# Shaping a minibinder against a Fusarium Y3-like protein

A phenylalanine juts from a helix of the target, a glycan binding protein Y3-like domain-containing protein from Fusarium. A 66-residue minibinder lies across it with two helices and a leading loop. Every structure and every effect on binding described here is predicted by computation, not measured.

Target: MKLTSFLITIGASSAAAFPNTLHKRDCHESGVTWGAEKFLALQTAQEYCDGKINRPFTTAGQYINKCVNLSSNKKMDFFLRYDSEIPADGPPHAVEKNLCTEYFHREINGCDHGGRSSYPATEGAGALTFSADPNEGNCA

Starting binder: QGKSPFGDYTPEELEERNRRFFEQLKQRYEEIMASPEASEERKREREETFRAQKEAFEEFLRSQQQ

The predicted pose of the binder on its target:
Amino acid sequence: MKLTSFLITIGASSAAAFPNTLHKRDCHESGVTWGAEKFLALQTAQEYCDGKINRPFTTAGQYINKCVNLSSNKKMDFFLRYDSEIPADGPPHAVEKNLCTEYFHREINGCDHGGRSSYPATEGAGALTFSADPNEGNCA
Amino acid sequence: QGKSPFGDYTPEELEERNRRFFEQLKQRYEEIMASPEASEERKREREETFRAQKEAFEEFLRSQQQ
Repeated sequence: MKLTSFLITIGASSAAAFPNTLHKRDCHESGVTWGAEKFLALQTAQEYCDGKINRPFTTAGQYINKCVNLSSNKKMDFFLRYDSEIPADGPPHAVEKNLCTEYFHREINGCDHGGRSSYPATEGAGALTFSADPNEGNCA
Repeated sequence: QGKSPFGDYTPEELEERNRRFFEQLKQRYEEIMASPEASEERKREREETFRAQKEAFEEFLRSQQQ
């Protein structure tokens, strides 16, 4: 019976496992790291969530890609996709800016080489996929 | 060519901007932790996030002292 008491290594019981989590974080395991530019990446994510990247979505699966240079030889590629259904005759759905920032910050802080995570709908936001990756070079 | 938004700052200007940003992060953390409306899950996740943000800021400061 896998549903029982093996809490810690399985991500805890049903109370701690949060059954509405659809995907685990998928960190890249090699390549460029955030390094000393990590805090700049955090600042960049906030600035873009505050106005430049956070746009209303009109259908499930729509996404935004952006690239930002962090230094002369390191860039950040990031991605946001809206994963919940949106009625065709309903209003567009936007991601609240503080939630947008929080989820990008989780990718940056949780994955030294960058990563991608899916989040179930919570607190007035639909399901979302976030990715943030440090890469060598400059944005095109 | 691709231009970094941070490349035109002096080290002192960049540090001041990043200190202001860190203070904003700390204020947001304190507001969430003090909120009676925030769930325990949200508070736990925010604490983890802020710890990581603080570590990143401290690494930035170390990199500026070299």

Each step mutates the current lead, initially the starting binder, and is judged against it.

## Step 1: A56V

Ala56, on the binder's second helix, rests against the target's Lys38 and Phe39. What happens if it becomes valine?

The mutation is predicted to impair binding and is dropped. No reliable pose emerges; perhaps a branched side chain crowds this spot or suits the helix less well.

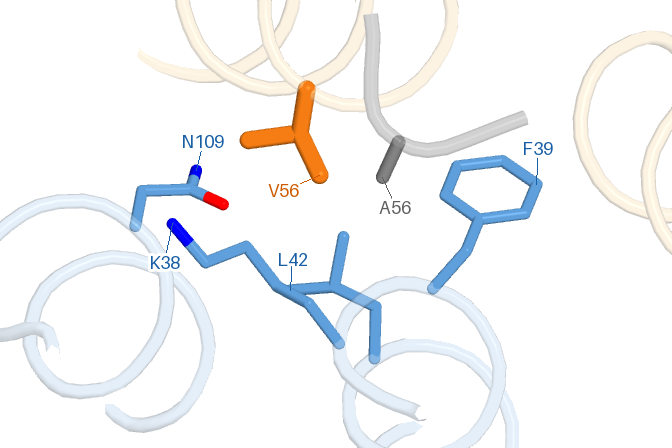
A56V near target Lys38, Phe39, Leu42 and Asn109, with the old side chain gray, the new one orange and target residues blue. Here and below, any dashes link polar atoms that lie close in one sampled model; only those that persist from model to model count as bonds in the text.

## Step 2: K3L

The binder's loop residue Lys3 only grazes target Asn69. How does leucine fare there?

This variant is predicted to bind worse and is set aside. Its placement is uncertain, and so faint an original contact does not explain why.

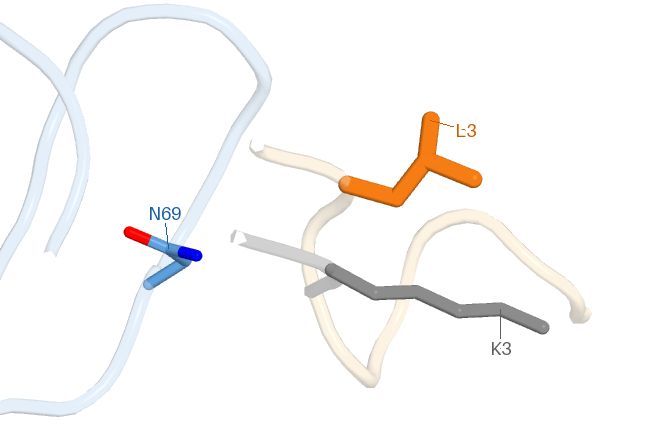
K3L beside target Asn69.

## Step 3: P5Y + F21Q + F22L

Binder Pro5 touches target Val68. On the binder's first helix, Phe21 lies against the target's Phe39, Leu42, Gln43 and Gln46, and Phe22 also meets Phe39. What does replacing all three do?

The combination is computed to be strongly unfavorable, so the current lead stays. No dependable pose is found. Stripping two rings from around target Phe39 is a plausible cause, though no mutation is isolated.

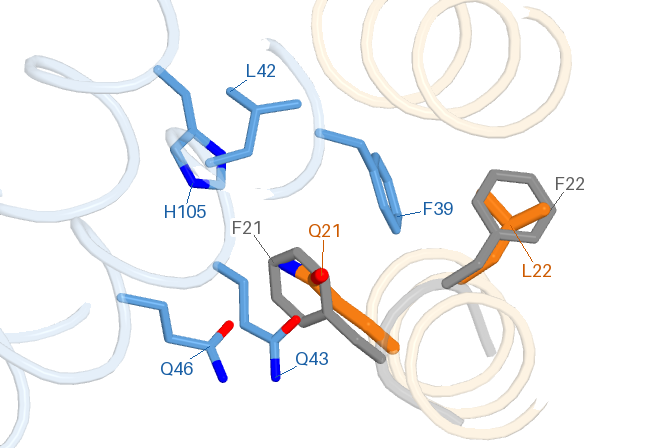
F21Q + F22L, laid onto the earlier design's pose, with target Phe39, Leu42, Gln43, Gln46 and His105.

## Step 4: P5F + L14I + F57V

Binder Pro5 meets target Val68, binder Leu14 brushes target Leu40, and binder Phe57 leans on target Phe39. What follows from reshuffling these nonpolar side chains?

The set is predicted to impair binding and is discarded. The pose is unresolved. Valine may fall short of target Phe39, but either other mutation could be responsible.

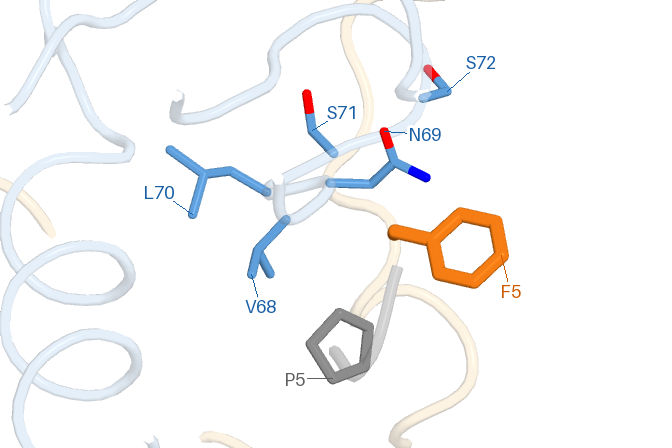
P5F with target Val68, Asn69, Leu70, Ser71 and Ser72.

## Step 5: Q53N

Gln53, on the binder's second helix, touches target Leu42 and hydrogen-bonds to target His105. Does shortening it by one carbon matter?

The mutation is predicted to improve binding and enters the current lead. Asn53 hydrogen-bonds to both His105 and Asn109 of the target, suggesting that the shorter amide better matches their spacing. Elsewhere, binder Arg28 gains contact with target Gln46 and a salt bridge to Asp50, although it also nears the positive Lys97.

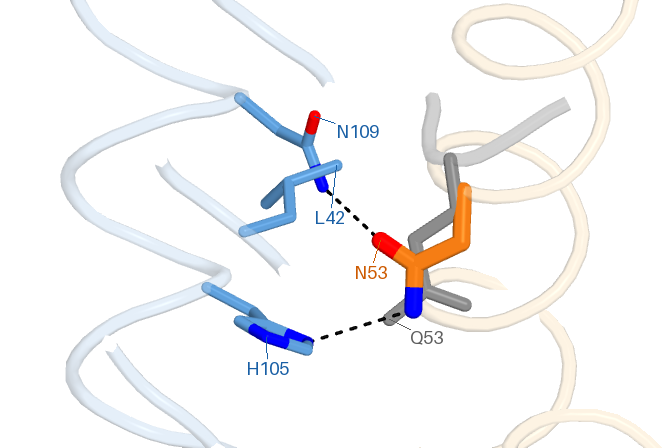
Q53N with target Leu42, His105 and Asn109.

## Step 6: S4Y + N18R + N53Q

Binder Ser4 hydrogen-bonds to the backbone of target Leu70 and touches Ser71. Binder Asn18 sits against target Phe39, while binder Asn53 bonds to target His105 and Asn109. How do longer side chains do at all three?

The variant is predicted to bind far worse and is rejected. It has no trustworthy pose. Undoing step 5 probably contributes, and the bulk of tyrosine or arginine may add to the cost.

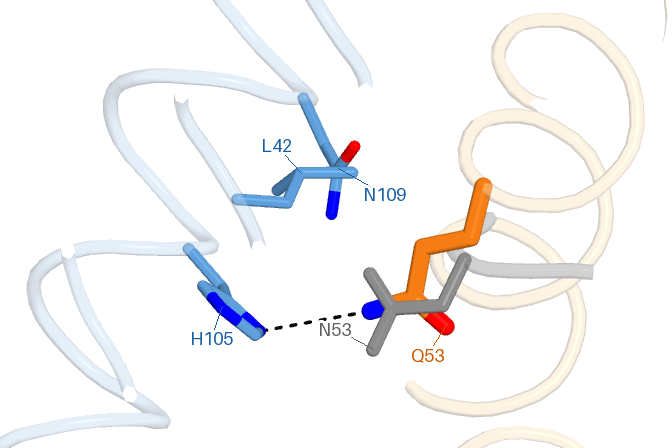
N53Q with target Leu42, His105 and Asn109.

## Step 7: R17Y

Arg17, on the binder's first helix, forms a salt bridge with target Glu47. What comes of trading its charge for a ring?

The trade is computed to be unfavorable, and arginine stays. Tyr17 settles against target Gln43, and binder Ser4 gains a hydrogen bond to the backbone of target Asn69. Apparently neither makes up for the lost charge pair.

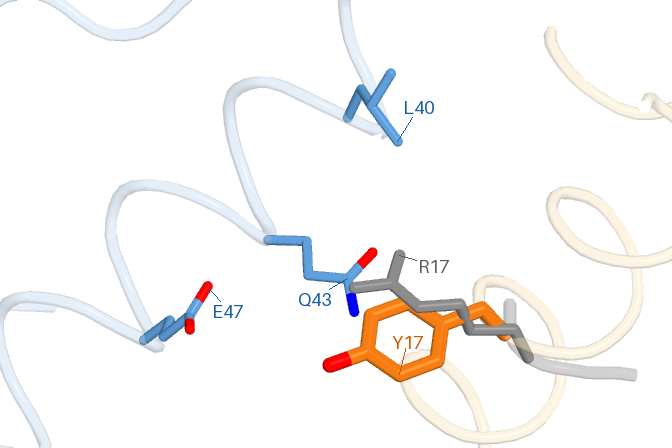
R17Y with target Leu40, Gln43 and Glu47.

## Step 8: R17K + T49E + F57D

Binder Arg17 pairs with target Glu47, binder Thr49 touches and hydrogen-bonds to target Glu102, and binder Phe57 contacts target Phe39. What is the effect of this new arrangement of charges?

It is predicted to impair binding severely and goes no further. Without a credible pose, the reasons are conjecture: Glu49 could repel target Glu102, and Asp57 would put a charge against a nonpolar ring. Lysine keeps the positive charge but cannot be judged separately.

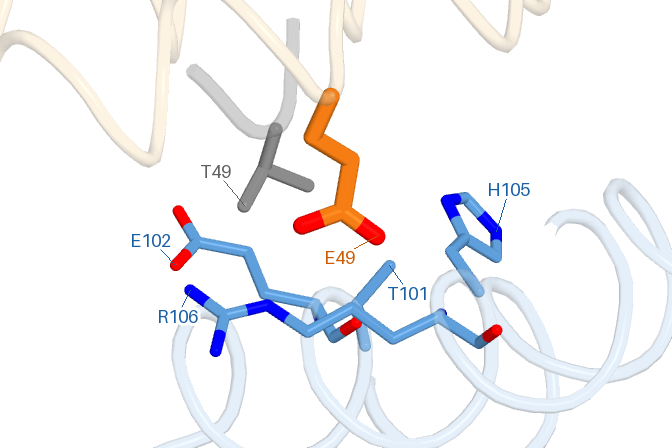
T49E with target Thr101, Glu102, His105 and Arg106.

## Step 9: G2D + N18S

Binder Gly2 makes only glancing contact with target Ser72, and binder Asn18 adjoins target Phe39. What do aspartate and serine bring?

The pair is predicted to bind far better, and both mutations join the current lead. Asp2 makes a backbone hydrogen bond to target Asn69, Ser18 still touches target Phe39, and binder Phe60 now reaches that ring too. The smaller serine may let the helices close around it, but the credit cannot be divided between the mutations.

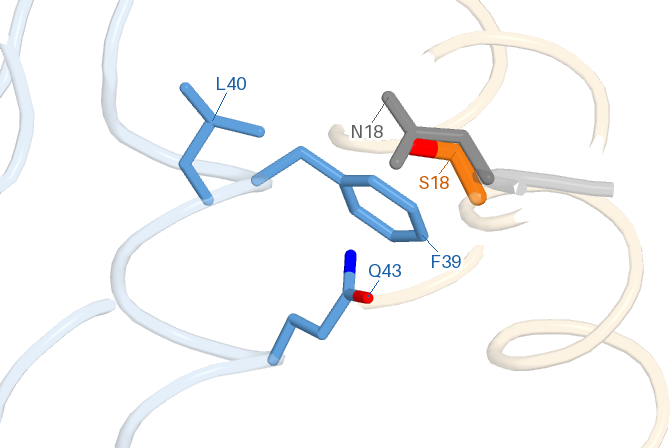
N18S with target Phe39, Leu40 and Gln43.

## Step 10: K3L

Binder Lys3 still skims target Asn69, now with aspartate as its neighbor. What does leucine do in this setting?

Predicted binding is essentially unchanged, and lysine is retained. Leu3 is just as peripheral. Binder Asp2 exchanges its hydrogen bond for contact with target Ser71 and Ser72, while binder Ser18 bonds to target Gln43. The contrast with step 2 suggests that a mutation's effect depends on its background.

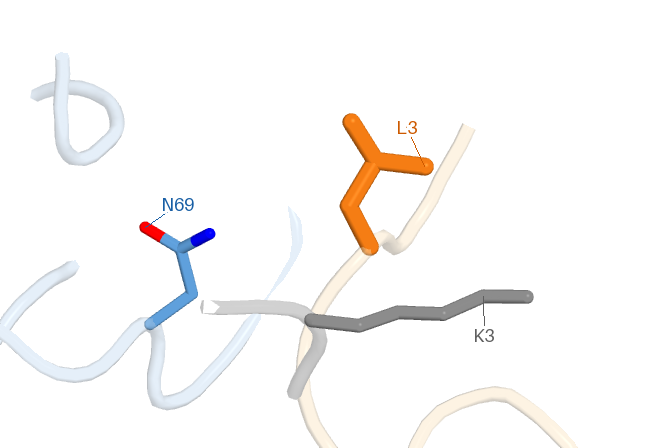
K3L beside target Asn69, with the old binder laid onto the new pose.

## Step 11: F21E + E31A + R42H

Binder Phe21 spans the target's Phe39, Leu42, Gln43 and Gln46, whereas binder Glu31 has no steady partner. Binder Arg42 forms a salt bridge with target Glu123 but lies near the like-charged Arg106. How do these mutations add up?

Together they are computed to be unfavorable and are not kept. Glu21 touches target Gln43 and hydrogen-bonds to Gln46, but leaves Phe39 and Leu42. Ala31 has no steady contact, and His42 meets target Pro19 and bonds to Glu102. Binder Arg28 loses its hold on target Gln46 and Asp50. Any of the three mutations could carry the cost.

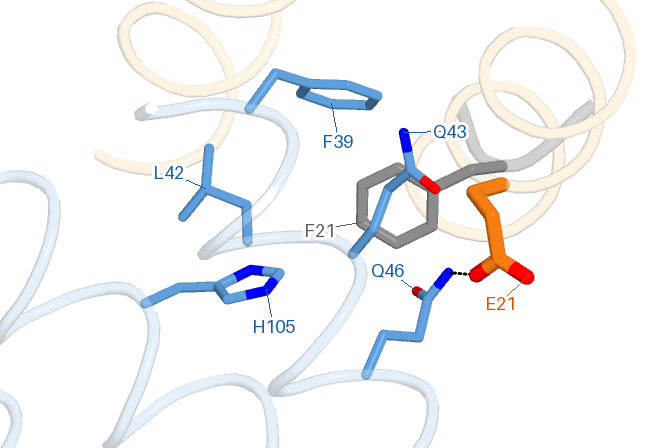
F21E with target Phe39, Leu42, Gln43, Gln46 and His105.

## Step 12: F21E

Binder Phe21 covers the same stretch, from target Phe39 to Gln46. What does glutamate do by itself?

Alone, it is predicted to impair binding, so phenylalanine remains. Glu21 again touches target Gln43 and bonds to Gln46, and binder Arg28 again loses its salt bridge. A hydrogen bond seems poor compensation for the surface a ring buries, which may also account for step 11.

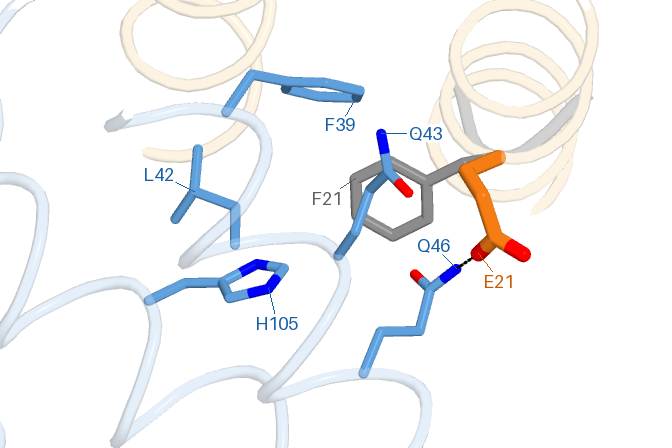
F21E alone, with target Phe39, Leu42, Gln43, Gln46 and His105.

## Step 13: F21E + L25F

One helical turn from binder Phe21 and its patch around target Gln43, binder Leu25 lightly brushes the target's Phe39, Gln46 and His105. What if the ring moves from position 21 to 25?

The result is predicted to bind far worse than the current lead and is abandoned. Glu21 contacts the target as in step 12, while Phe25 lies only against target His105. The new ring evidently does not substitute for the old one.

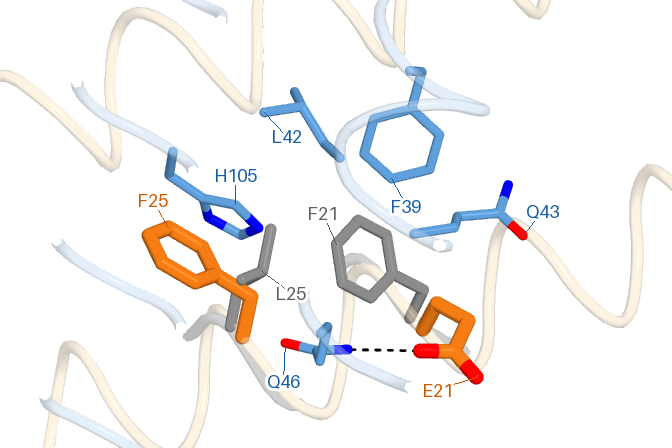
F21E + L25F with target Phe39, Leu42, Gln43, Gln46 and His105.

## Step 14: E16A + L25F + R42H

Binder Glu16 has no stable target contact, and binder Leu25 just reaches the target's Phe39, Gln46 and His105. Binder Arg42 lies near target Glu123 and Arg106. How does this trio fare with binder Phe21 in place?

It is predicted to improve binding and becomes the current lead. The pose shifts, and Phe25 nestles among the target's Phe39, Leu42, Gln46 and His105. His42 touches target Phe18 and Pro19 and hydrogen-bonds to Glu102, while Ala16 stays out of the interface. Binder Arg17 and Ser18 both bond to target Gln43, and binder Phe21 leaves target Leu42.

Fuller packing and less charge repulsion are plausible reasons, though neither is isolated. Given step 13, Phe25 may need the neighboring ring to seat well.

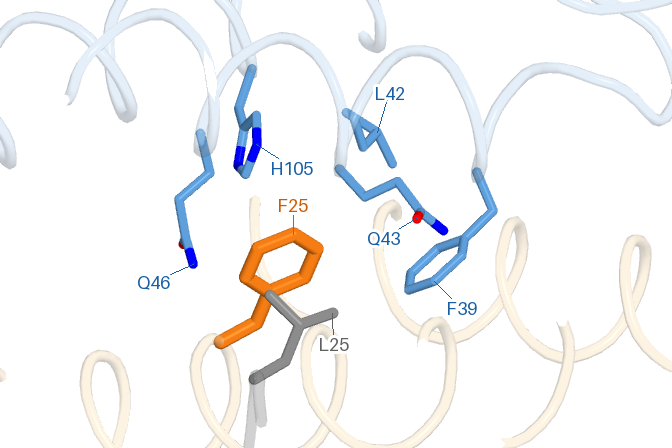
L25F with target Phe39, Leu42, Gln43, Gln46 and His105.

## Step 15: P5V + F25L + N53Q

Binder Pro5 now grazes target Asn69, and binder Phe25 fills the space between target Phe39 and His105. Binder Asn53 touches target Leu42 and bonds to His105 and Asn109. What happens when valine accompanies two reversions?

The change is computed to be highly unfavorable, leaving the current lead intact. In a shifted pose, Val5 meets target Glu47, Leu25 retains only target Phe39, and Gln53 makes just faint contacts. Binder His42 also loses its bond to target Glu102. The loosening around target His105 likely matters, consistent with step 5.

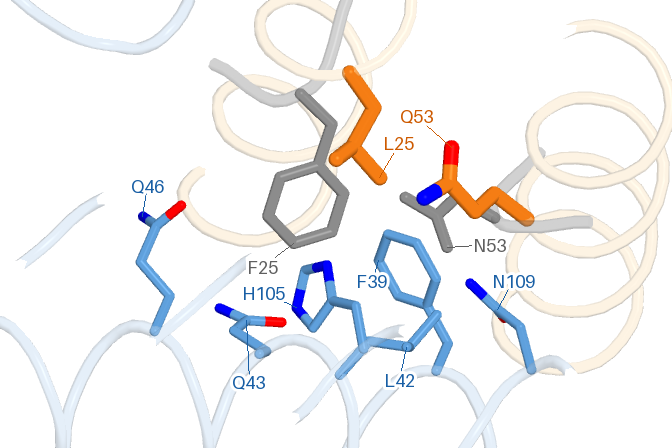
F25L + N53Q with target Phe39, Leu42, Gln43, Gln46, His105 and Asn109.

## Step 16: F21E

Binder Phe21 now lies along the target's Gln43, Gln46 and Glu47, away from Phe39. How does glutamate do among these polar neighbors?

This variant is predicted to bind worse and is not adopted. Glu21 touches target Gln43 and hydrogen-bonds to Gln46. The ring probably earns its place by covering the carbon stems of polar side chains, and nearby Glu47 may disfavor another negative charge.

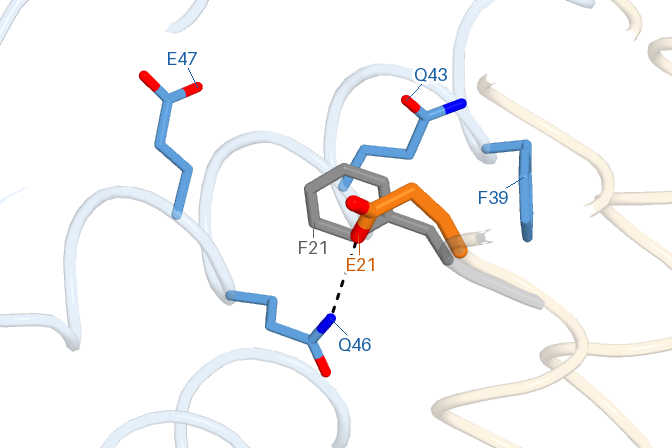
F21E with target Phe39, Gln43, Gln46 and Glu47.

## What the target asks of a binder

The best design comes from step 14 and carries G2D + E16A + N18S + L25F + R42H + Q53N. It has a confidently modelled interface and is predicted to bind far better than the starting binder.

Final binder: QDKSPFGDYTPEELEARSRRFFEQFKQRYEEIMASPEASEEHKREREETFRANKEAFEEFLRSQQQ

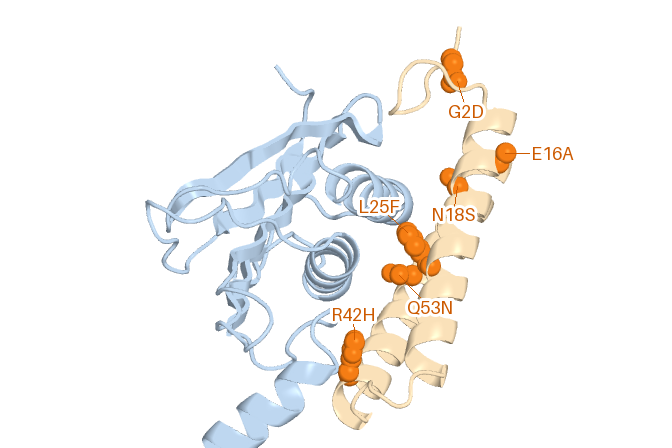
The final complex, with the target pale blue, the binder pale orange and side chains that differ from the start as orange spheres.

The predictions favor enclosing target Phe39 with aromatic side chains at binder positions 22, 25, 57 and 60, alongside the small Ser18 and Ala56. Most of this arrangement is supported by contacts and combined mutations. Single mutations make a firmer case for a ring at binder position 21, alanine at 56, arginine at 17 opposite target Glu47, and a short amide at 53 for target His105 and Asn109. Binder His42 appears to suit the edge formed by target Phe18, Pro19 and Glu102.

The predictions argue against glutamate at binder position 21, valine at 56, tyrosine at 17 and glutamine at 53. More tentatively, they discourage removing rings around target Phe39 or placing acidic side chains against it or against target Glu102.